# Substitutions in a minibinder against a bacterial nucleotidyltransferase domain

The target was a bacterial polymerase beta nucleotidyltransferase domain-containing protein: MTQPVNLAARRTAYAKALQDALQRILVQLRQMPEVERVILFGSYAAGRQDLFTDLDLLVVMDSTEDFVTRTAKLRQRLSAGVDFDLLVYTPEEFTQMQDRGFLRHILATGTVLYERERATGG

The starting design was an 89-residue helical minibinder: MSREAKRRAVRSQLRILAKFLLRAGVSREDARRALARYVRRVERAEGGEEVPRFIVESAELYEELGRVPPSEDADEEALELAEEMLRLL

Predicted complex (target, then binder):
């Protein structure tokens, strides 16, 4: 019962693990009322399937915590089964910075996986 | 929240920024300096109450830095650089 190591088979298994993890993460994020938007970017969004491909996610959500702390706390609430990279912006930060080079690049090359319609009012 | 959880968050931020810079054609040396600047700001915030916004200034970094043809291995190089920079914390 021995299978030779096969790079193509390892890539396929890893790509499956990433797809499964992304689905799990997205289900969890949609259940959080503070989450407004989820954007997939980076090599996975670009269709890469090698062993260096990873999940890069940008989450827009309400938070009163600093940039590092809110990212750490959101990561602790997620169960993925693989390693992944995460950024967390508040809606105000995202709106103010979406025309800046980094976010403009993410918006141009990434995929919005989830977007909540927020009631206006106040 | 643990120091390790914060290090994992910073690791993600460094990996993402490094990939952005190297894919954009910023040299490894310039990217290293930009990442080191970010790490120093994070260190000061951990000692002083503020954490710099990750993207303060990807636009500033991007606009200020020179360009070279990106490596075919830019993502792999970025991950190595991010781990190097994380050790500064």
């Amino acid at each position: 019962m021995t299978q030779p190591v096969n790079l193509a088979a390892r890539r396929t298994a890893y790509a499956k693990a990433l797809q499964d993890a992304l689905q799990r993460i997205l289900v969890q994020l949609r259940q959080m009322p503070e989450v407004e938007r989820v954007i997939l970017f980076g090599s996975y969004a670009a269709g890469r399937q090698d062993l260096f491909t990873d999940l890069d996610l940008l989450v827009v959500m309400d938070s009163t915590e600093d940039f590092v702390t809110r990212t750490a706390k959101l990561r602790q609430r997620l169960s993925a089964g693989v390693d992944f990279d995460l950024l967390v912006y508040t809606p105000e930060e995202f709106t103010q910075m979406q025309d800046r080079g980094f976010l403009r690049h993410i918006l141009a090359t990434g995929t919005v996986l989830y977007e909540r319609e927020r009631a206006t009012g106040g | 929240m643990s120091r390790e959880a914060k290090r994992r968050a910073v690791r993600s931020q460094l990996r993402i920024l490094a990939k952005f810079l190297l894919r954009a054609g910023v040299s490894r040396e310039d990217a290293r300096r930009a990442l080191a600047r970010y790490v120093r700001r994070v260190e000061r915030a951990e000692g002083g109450e503020e954490v710099p916004r990750f993207i303060v200034e990807s636009a500033e970094l991007y606009e200020e830095l020179g360009r070279v043809p990106p490596s075919e291995d830019a993502d792999e190089e970025a991950l190595e650089l991010a781990e190097e920079m994380l050790r500064l914390l």

The site on the target combined a hydrophobic surface (Phe41, Phe67, Val68, Leu87, Phe102) with an acidic cluster (Asp54, Asp56, Asp83, Asp85). Binder helix 1 lay across both. Structures and binding effects alike were computed estimates, untested by experiment.

Each mutant was built on and compared with the baseline, the best design up to that point. Residues below belong to the binder unless assigned to the target.

## R8Q, A9H, F20L and F54D

Set against the baseline, this mutant showed far inferior predicted binding. Arg8 had rested on target Arg75, Ala9 on target Thr71 and Ala72, and Phe20 on target Phe102 and His105, while Phe54 made no stable contact. The mutant could not be placed reliably. Crowding by His9 was one possible cause.

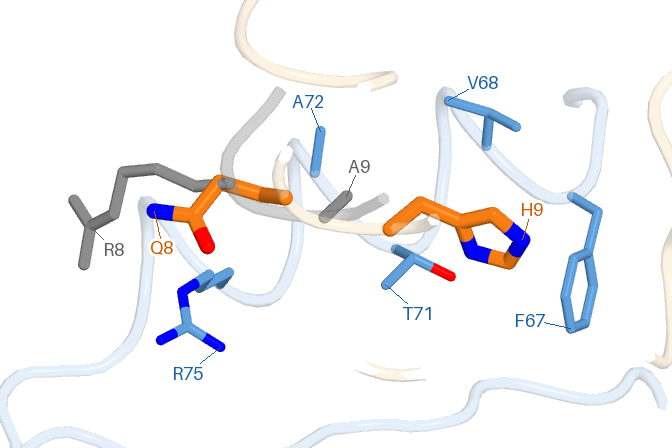
A9H and R8Q are shown with old side chains in gray, new ones in orange, and target residues, including Thr71, Ala72 and Arg75, in blue. Throughout, dashed lines are the polar contacts of just the one model drawn; the text counts only contacts that most of the models share.

## R15K and V56A

Were this pair adopted, the target would be expected to be held more weakly. Lys15 kept arginine's salt bridges to target Asp54 and Asp85. Val56 had grazed target Arg100, whereas Ala56 met target Met97. These contacts did not explain the loss.

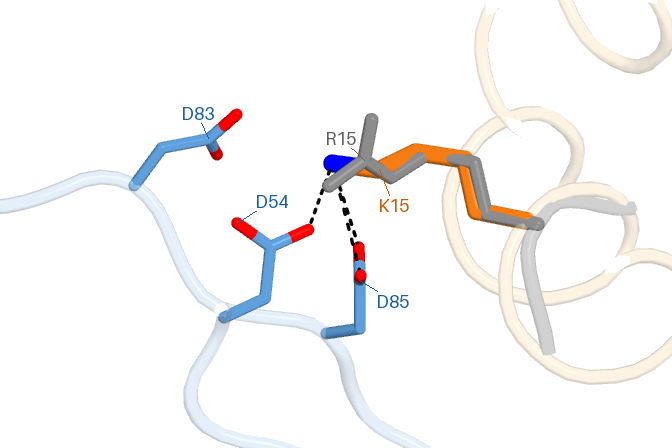
R15K is shown with target Asp54, Asp83 and Asp85.

## S12H and L79D

Introduced into the baseline, these substitutions produced a large predicted loss in binding. Ser12 had hydrogen-bonded to target Arg75 and Asp85, and Leu79 had brushed target Asp54. No dependable complex emerged. Histidine may have been too bulky for the serine's place, and Asp79 may have been repelled by the acidic cluster.

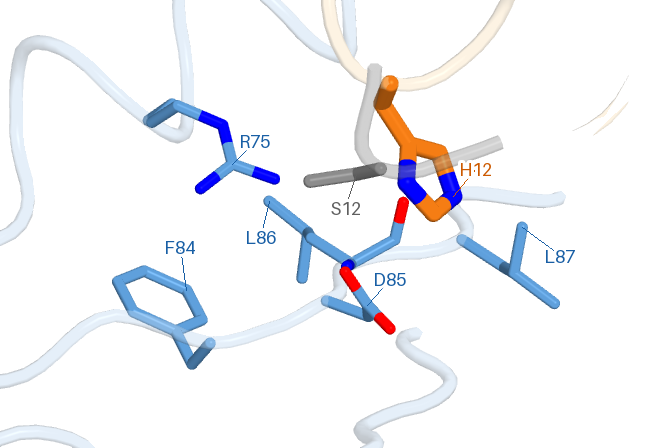
S12H is shown with target Arg75, Asp85 and Leu86.

## Q13R and R53D

This mutant probably bound far worse, according to the prediction. Arg13 lay against target Phe67 and Leu87, as glutamine had, and position 53 made no lasting contact in either form. Burying a charge against hydrophobic residues could have been costly, although Q13R was not tested alone.

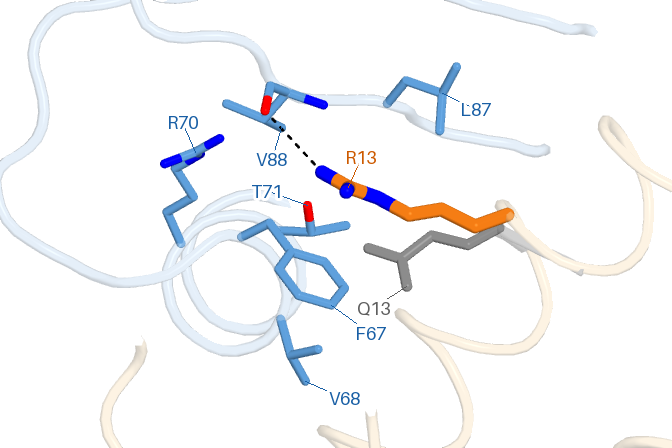
Q13R is shown with target Phe67, Arg70 and Leu87.

## S12K, I16N, K19G and I55L

For this set, the computed verdict was strongly unfavorable. The substitutions disturbed the hydrogen-bonding Ser12, the packing of Ile16 on target Phe41, Leu87 and Phe102, the salt bridges of Lys19 to target Asp54 and Asp56, and the contact of Ile55 with target Phe102. The mutant's position was uncertain, perhaps because hydrophobic and ionic anchors were removed together.

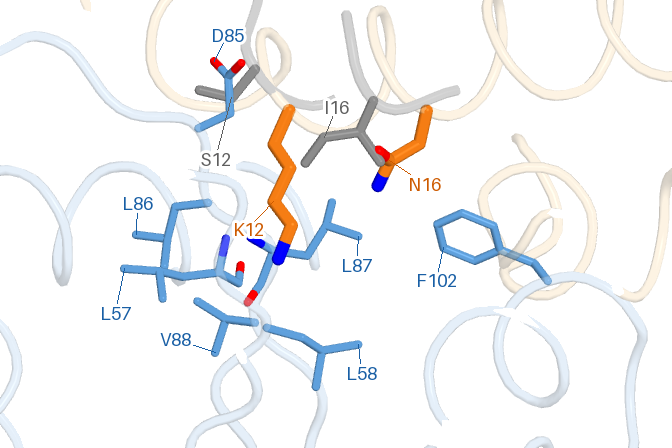
I16N and S12K are overlaid on the earlier design's pose, with target Asp85, Leu87 and Phe102.

## M1S, I16V, F20I and I55R

In the models, this mutant looked like a far worse binder than the baseline. Met1 had touched target Thr69 and Ala72, while Ile16, Phe20 and Ile55 all met target Phe102. No trustworthy binding mode was found. Smaller side chains and a new charge plausibly spoiled the nonpolar enclosure of that ring.

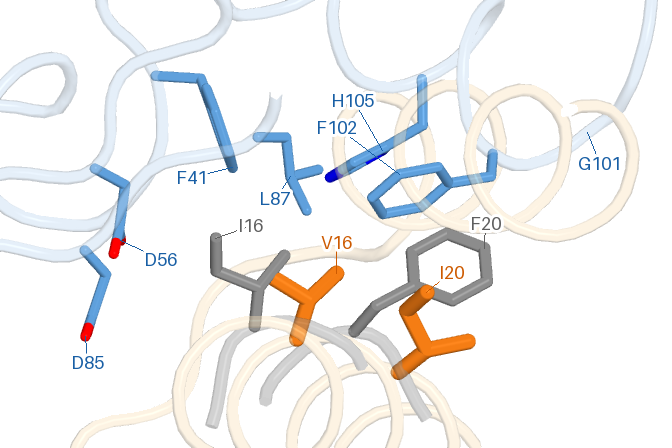
I16V and F20I are overlaid on the earlier design's pose, with target Phe41, Phe102 and His105.

## I16Q, K19A, F54I and E76K

Compared with the baseline, this mutant's modeled binding was far inferior. It made the hydrophobic position 16 polar, removed the charge that paired Lys19 with target aspartates, and reversed that of Glu76, which had leaned on target Phe52. Phe54 had no steady partner. Without a reliable complex, the effects could not be separated. The starting design remained the baseline.

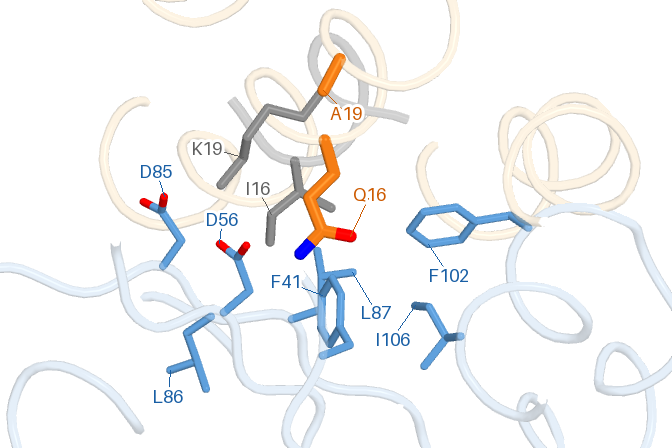
I16Q and K19A are overlaid on the earlier design's pose, with target Phe41, Asp56 and Leu87.

## Q13H

With Q13H adopted, the target was predicted to be held more tightly. His13 kept glutamine's contacts with target Phe67 and Leu87, added target Val68 and Thr71, and hydrogen-bonded to that threonine. Ser12 also gained a hydrogen bond to the backbone of target Leu86. A flat ring with polar nitrogens apparently suited a hydrophobic patch bordered by a hydroxyl. This mutant became the baseline.

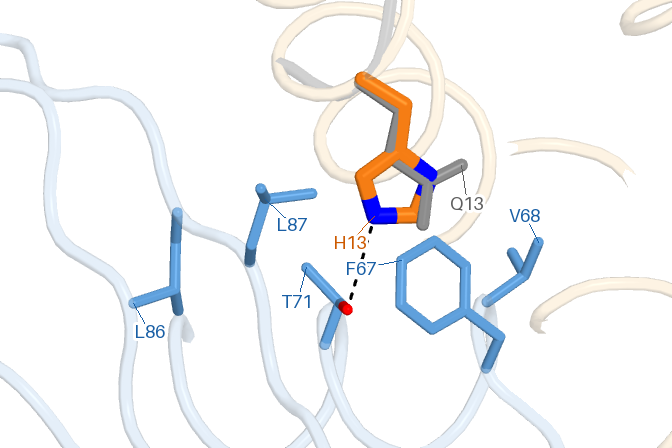
Q13H is shown with target Phe67, Val68, Thr71 and Leu87.

## F20Y

Introduced into the baseline, F20Y produced essentially no change in predicted binding. Tyrosine met target Phe102 and His105 just as phenylalanine had, suggesting that the ring did the work and the hydroxyl added little. The baseline was unchanged.

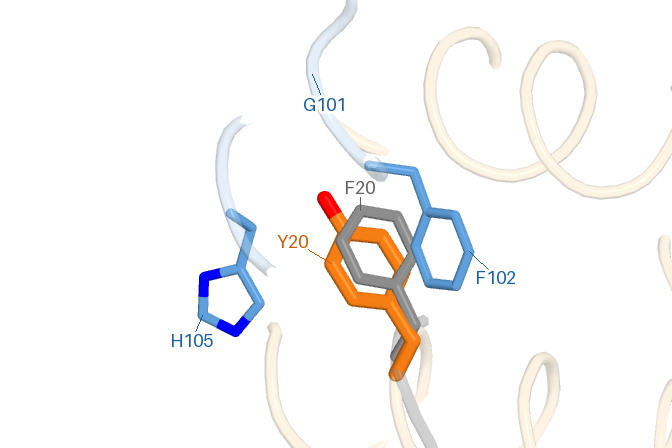
F20Y is shown with target Gly101, Phe102 and His105.

## F20Y and V51L

This mutant was predicted to bind better. Position 20 kept its partners, and Leu51, like valine, lay against target Phe67. Neighboring Pro52 gained packing and a backbone hydrogen bond with target Tyr89, while Val56 shifted from target Tyr89 and Met97 to target Phe102. Because F20Y alone was neutral, the gain probably required the longer leucine, which may have reseated helix 3. Both substitutions were carried forward.

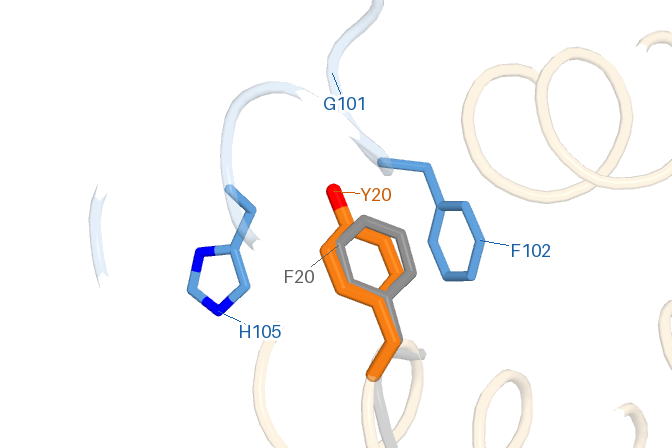
F20Y is shown in the double mutant with target Gly101, Phe102 and His105.

## A9T and Y38F

For this pair, the predicted verdict was strongly unfavorable. Thr9 added target Val68 to alanine's contacts, but His13 lost its hydrogen bond to target Thr71. Phe38 gave up tyrosine's marginal contact with target Phe67 and Val68. The branched threonine may have crowded His13, although the missing tyrosine hydroxyl could also have mattered.

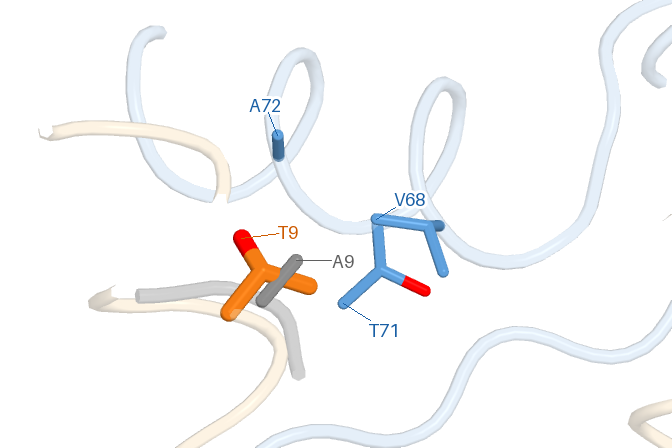
A9T is shown with target Val68, Thr71 and Ala72.

## K6R

As modeled, K6R looked like neither a better nor a worse binder. Lys6 had only skimmed target Val68, and Arg6 skimmed target Val68 and Ala72. This peripheral exchange preserved the charge and was not retained.

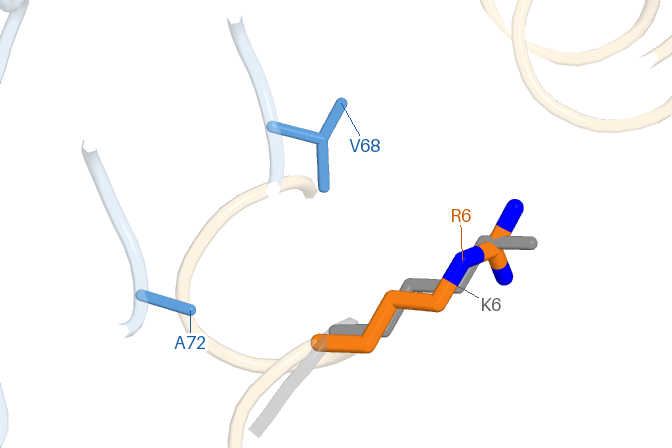
K6R is shown with target Val68 and Ala72.

## A31V, V56I, A59M and L79K

Set against the baseline, this mutant showed superior predicted binding. Where Leu79 had hardly reached target Asp54, Lys79 formed a salt bridge with it and hydrogen-bonded to the backbone of target Phe52. Ile56 kept target Arg100 and Leu103 and traded target Phe102 for target Tyr89 and Met97. Met59, like alanine, touched target Phe102, and position 31 stayed out of contact.

Elsewhere, Arg15 replaced Arg11 as the partner of target Asp83, and Arg23 and Asp75 gained hydrogen bonds to target Ser43. Charge pairing and fuller packing were both plausible contributors, but neither was isolated. All four substitutions entered the baseline.

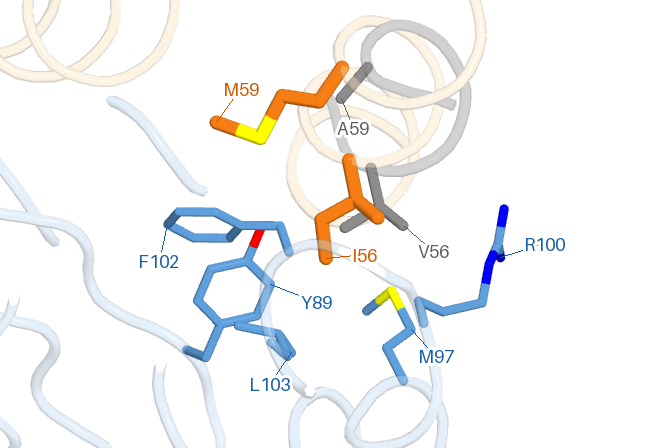
V56I and A59M are shown with target Tyr89, Met97, Phe102 and Leu103.

## A5L and L51K

Were these adopted, the predicted hold on the target would weaken. Leu5 packed against target Gln76, which alanine had only grazed. Lys51 lost leucine's contact with target Phe67, and Pro52 lost its backbone hydrogen bond to target Tyr89. This suggested that a nonpolar residue at position 51 helped to seat helix 3.

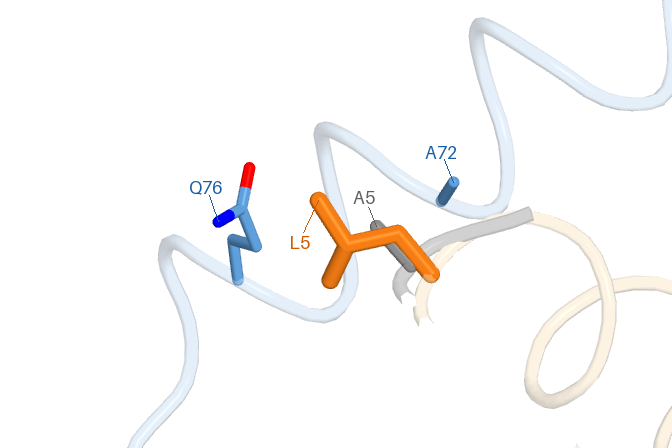
A5L is shown with target Ala72 and Gln76.

## R15Y and P52W

Placed in the baseline, this pair produced a large loss in computed binding. Tyr15 exchanged arginine's salt bridges to target Asp83 and Asp85 for a hydrogen bond to target Asp54. Trp52 kept proline's contacts, adding target Met97 and a hydrogen bond to target Glu93. However, Ser12 parted from target Leu86, and His13 from target Leu87. The lost charge, or displacement by the bulky indole, may have outweighed the additions.

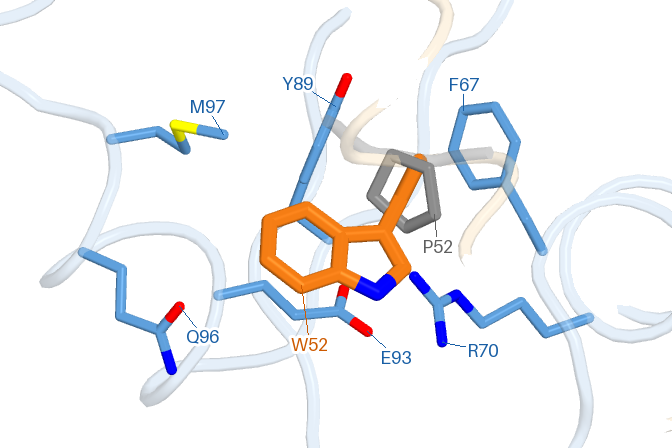
P52W is shown with target Phe67, Tyr89, Glu93 and Met97.

## R23E

R23E probably bound about equally well, by prediction. Arginine's hydrogen bond to target Ser43 disappeared, and Glu23 merely brushed target Arg48, so that bond seemed dispensable. The baseline kept Arg23.

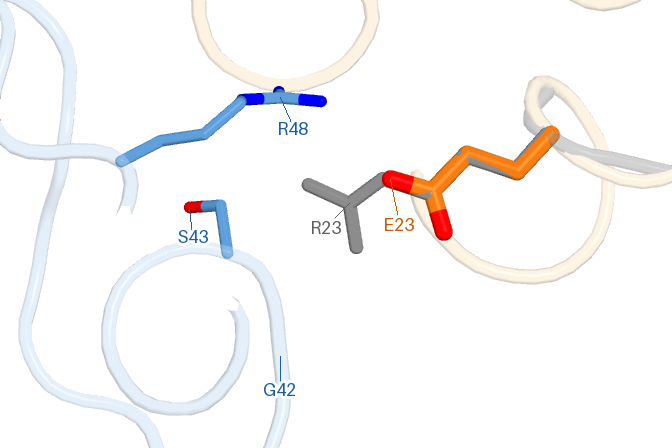
R23E is shown with target Gly42, Ser43 and Arg48.

## K6L and D75P

For these substitutions, the modeled verdict was strongly unfavorable. Position 6 remained marginal. Pro75 still touched target Phe52 but lacked aspartate's hydrogen bond to target Ser43, and Arg23 and Lys79 also lost their hydrogen bonds to the target. Proline may have distorted helix 4, outweighing any relief of repulsion between Asp75 and target Asp50.

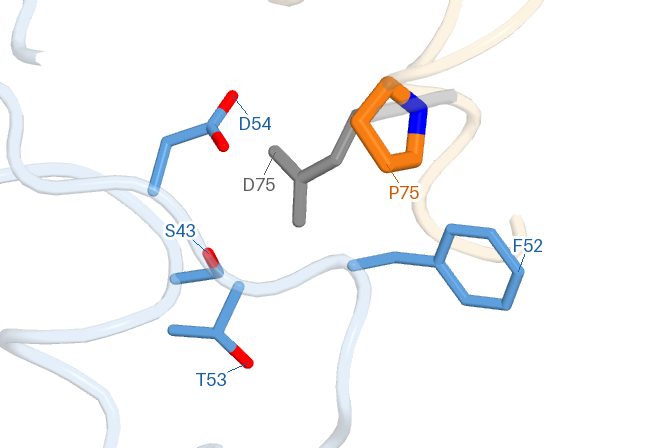
D75P is shown with target Ser43, Phe52 and Asp54.

## Final design

The best design carried Q13H, F20Y, A31V, V51L, V56I, A59M and L79K. It formed a confidently modeled interface and was predicted to bind far better than the start.

Its sequence was: MSREAKRRAVRSHLRILAKYLLRAGVSREDVRRALARYVRRVERAEGGEELPRFIIESMELYEELGRVPPSEDADEEAKELAEEMLRLL

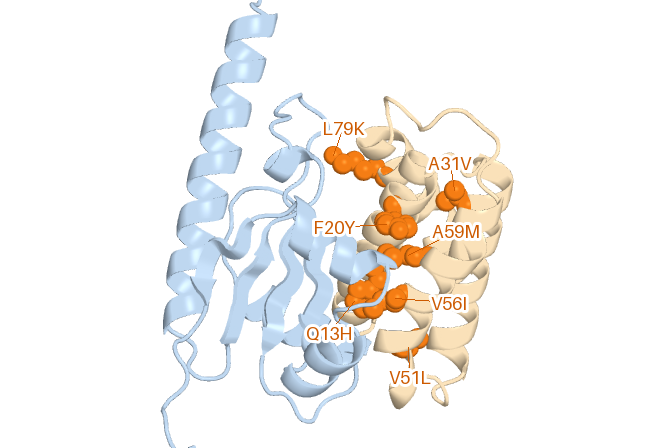
The final complex is shown with the target in pale blue, the binder in pale orange, and side chains that differ from the start as orange spheres.

## What the predictions favored

Along helix 1, the predictions favored small residues at positions 9 and 12, a hydrogen-bonding histidine at 13, a hydrophobic isoleucine at 16, and phenylalanine or tyrosine at 20. Positive side chains at 15, 19 and 79 matched the target's aspartates. On helix 3, nonpolar residues at 51, 56 and 59 covered target Phe67, Tyr89, Met97 and Phe102, while the Pro52 backbone bonded to target Tyr89.

The predictions disfavored mutants with added bulk at 9, 12 or 52, polar or charged groups against the hydrophobic surface, less positive charge facing the acidic cluster, or proline at 75. These cautions were inferences from combined substitutions. Only His13 was shown on its own to improve predicted binding.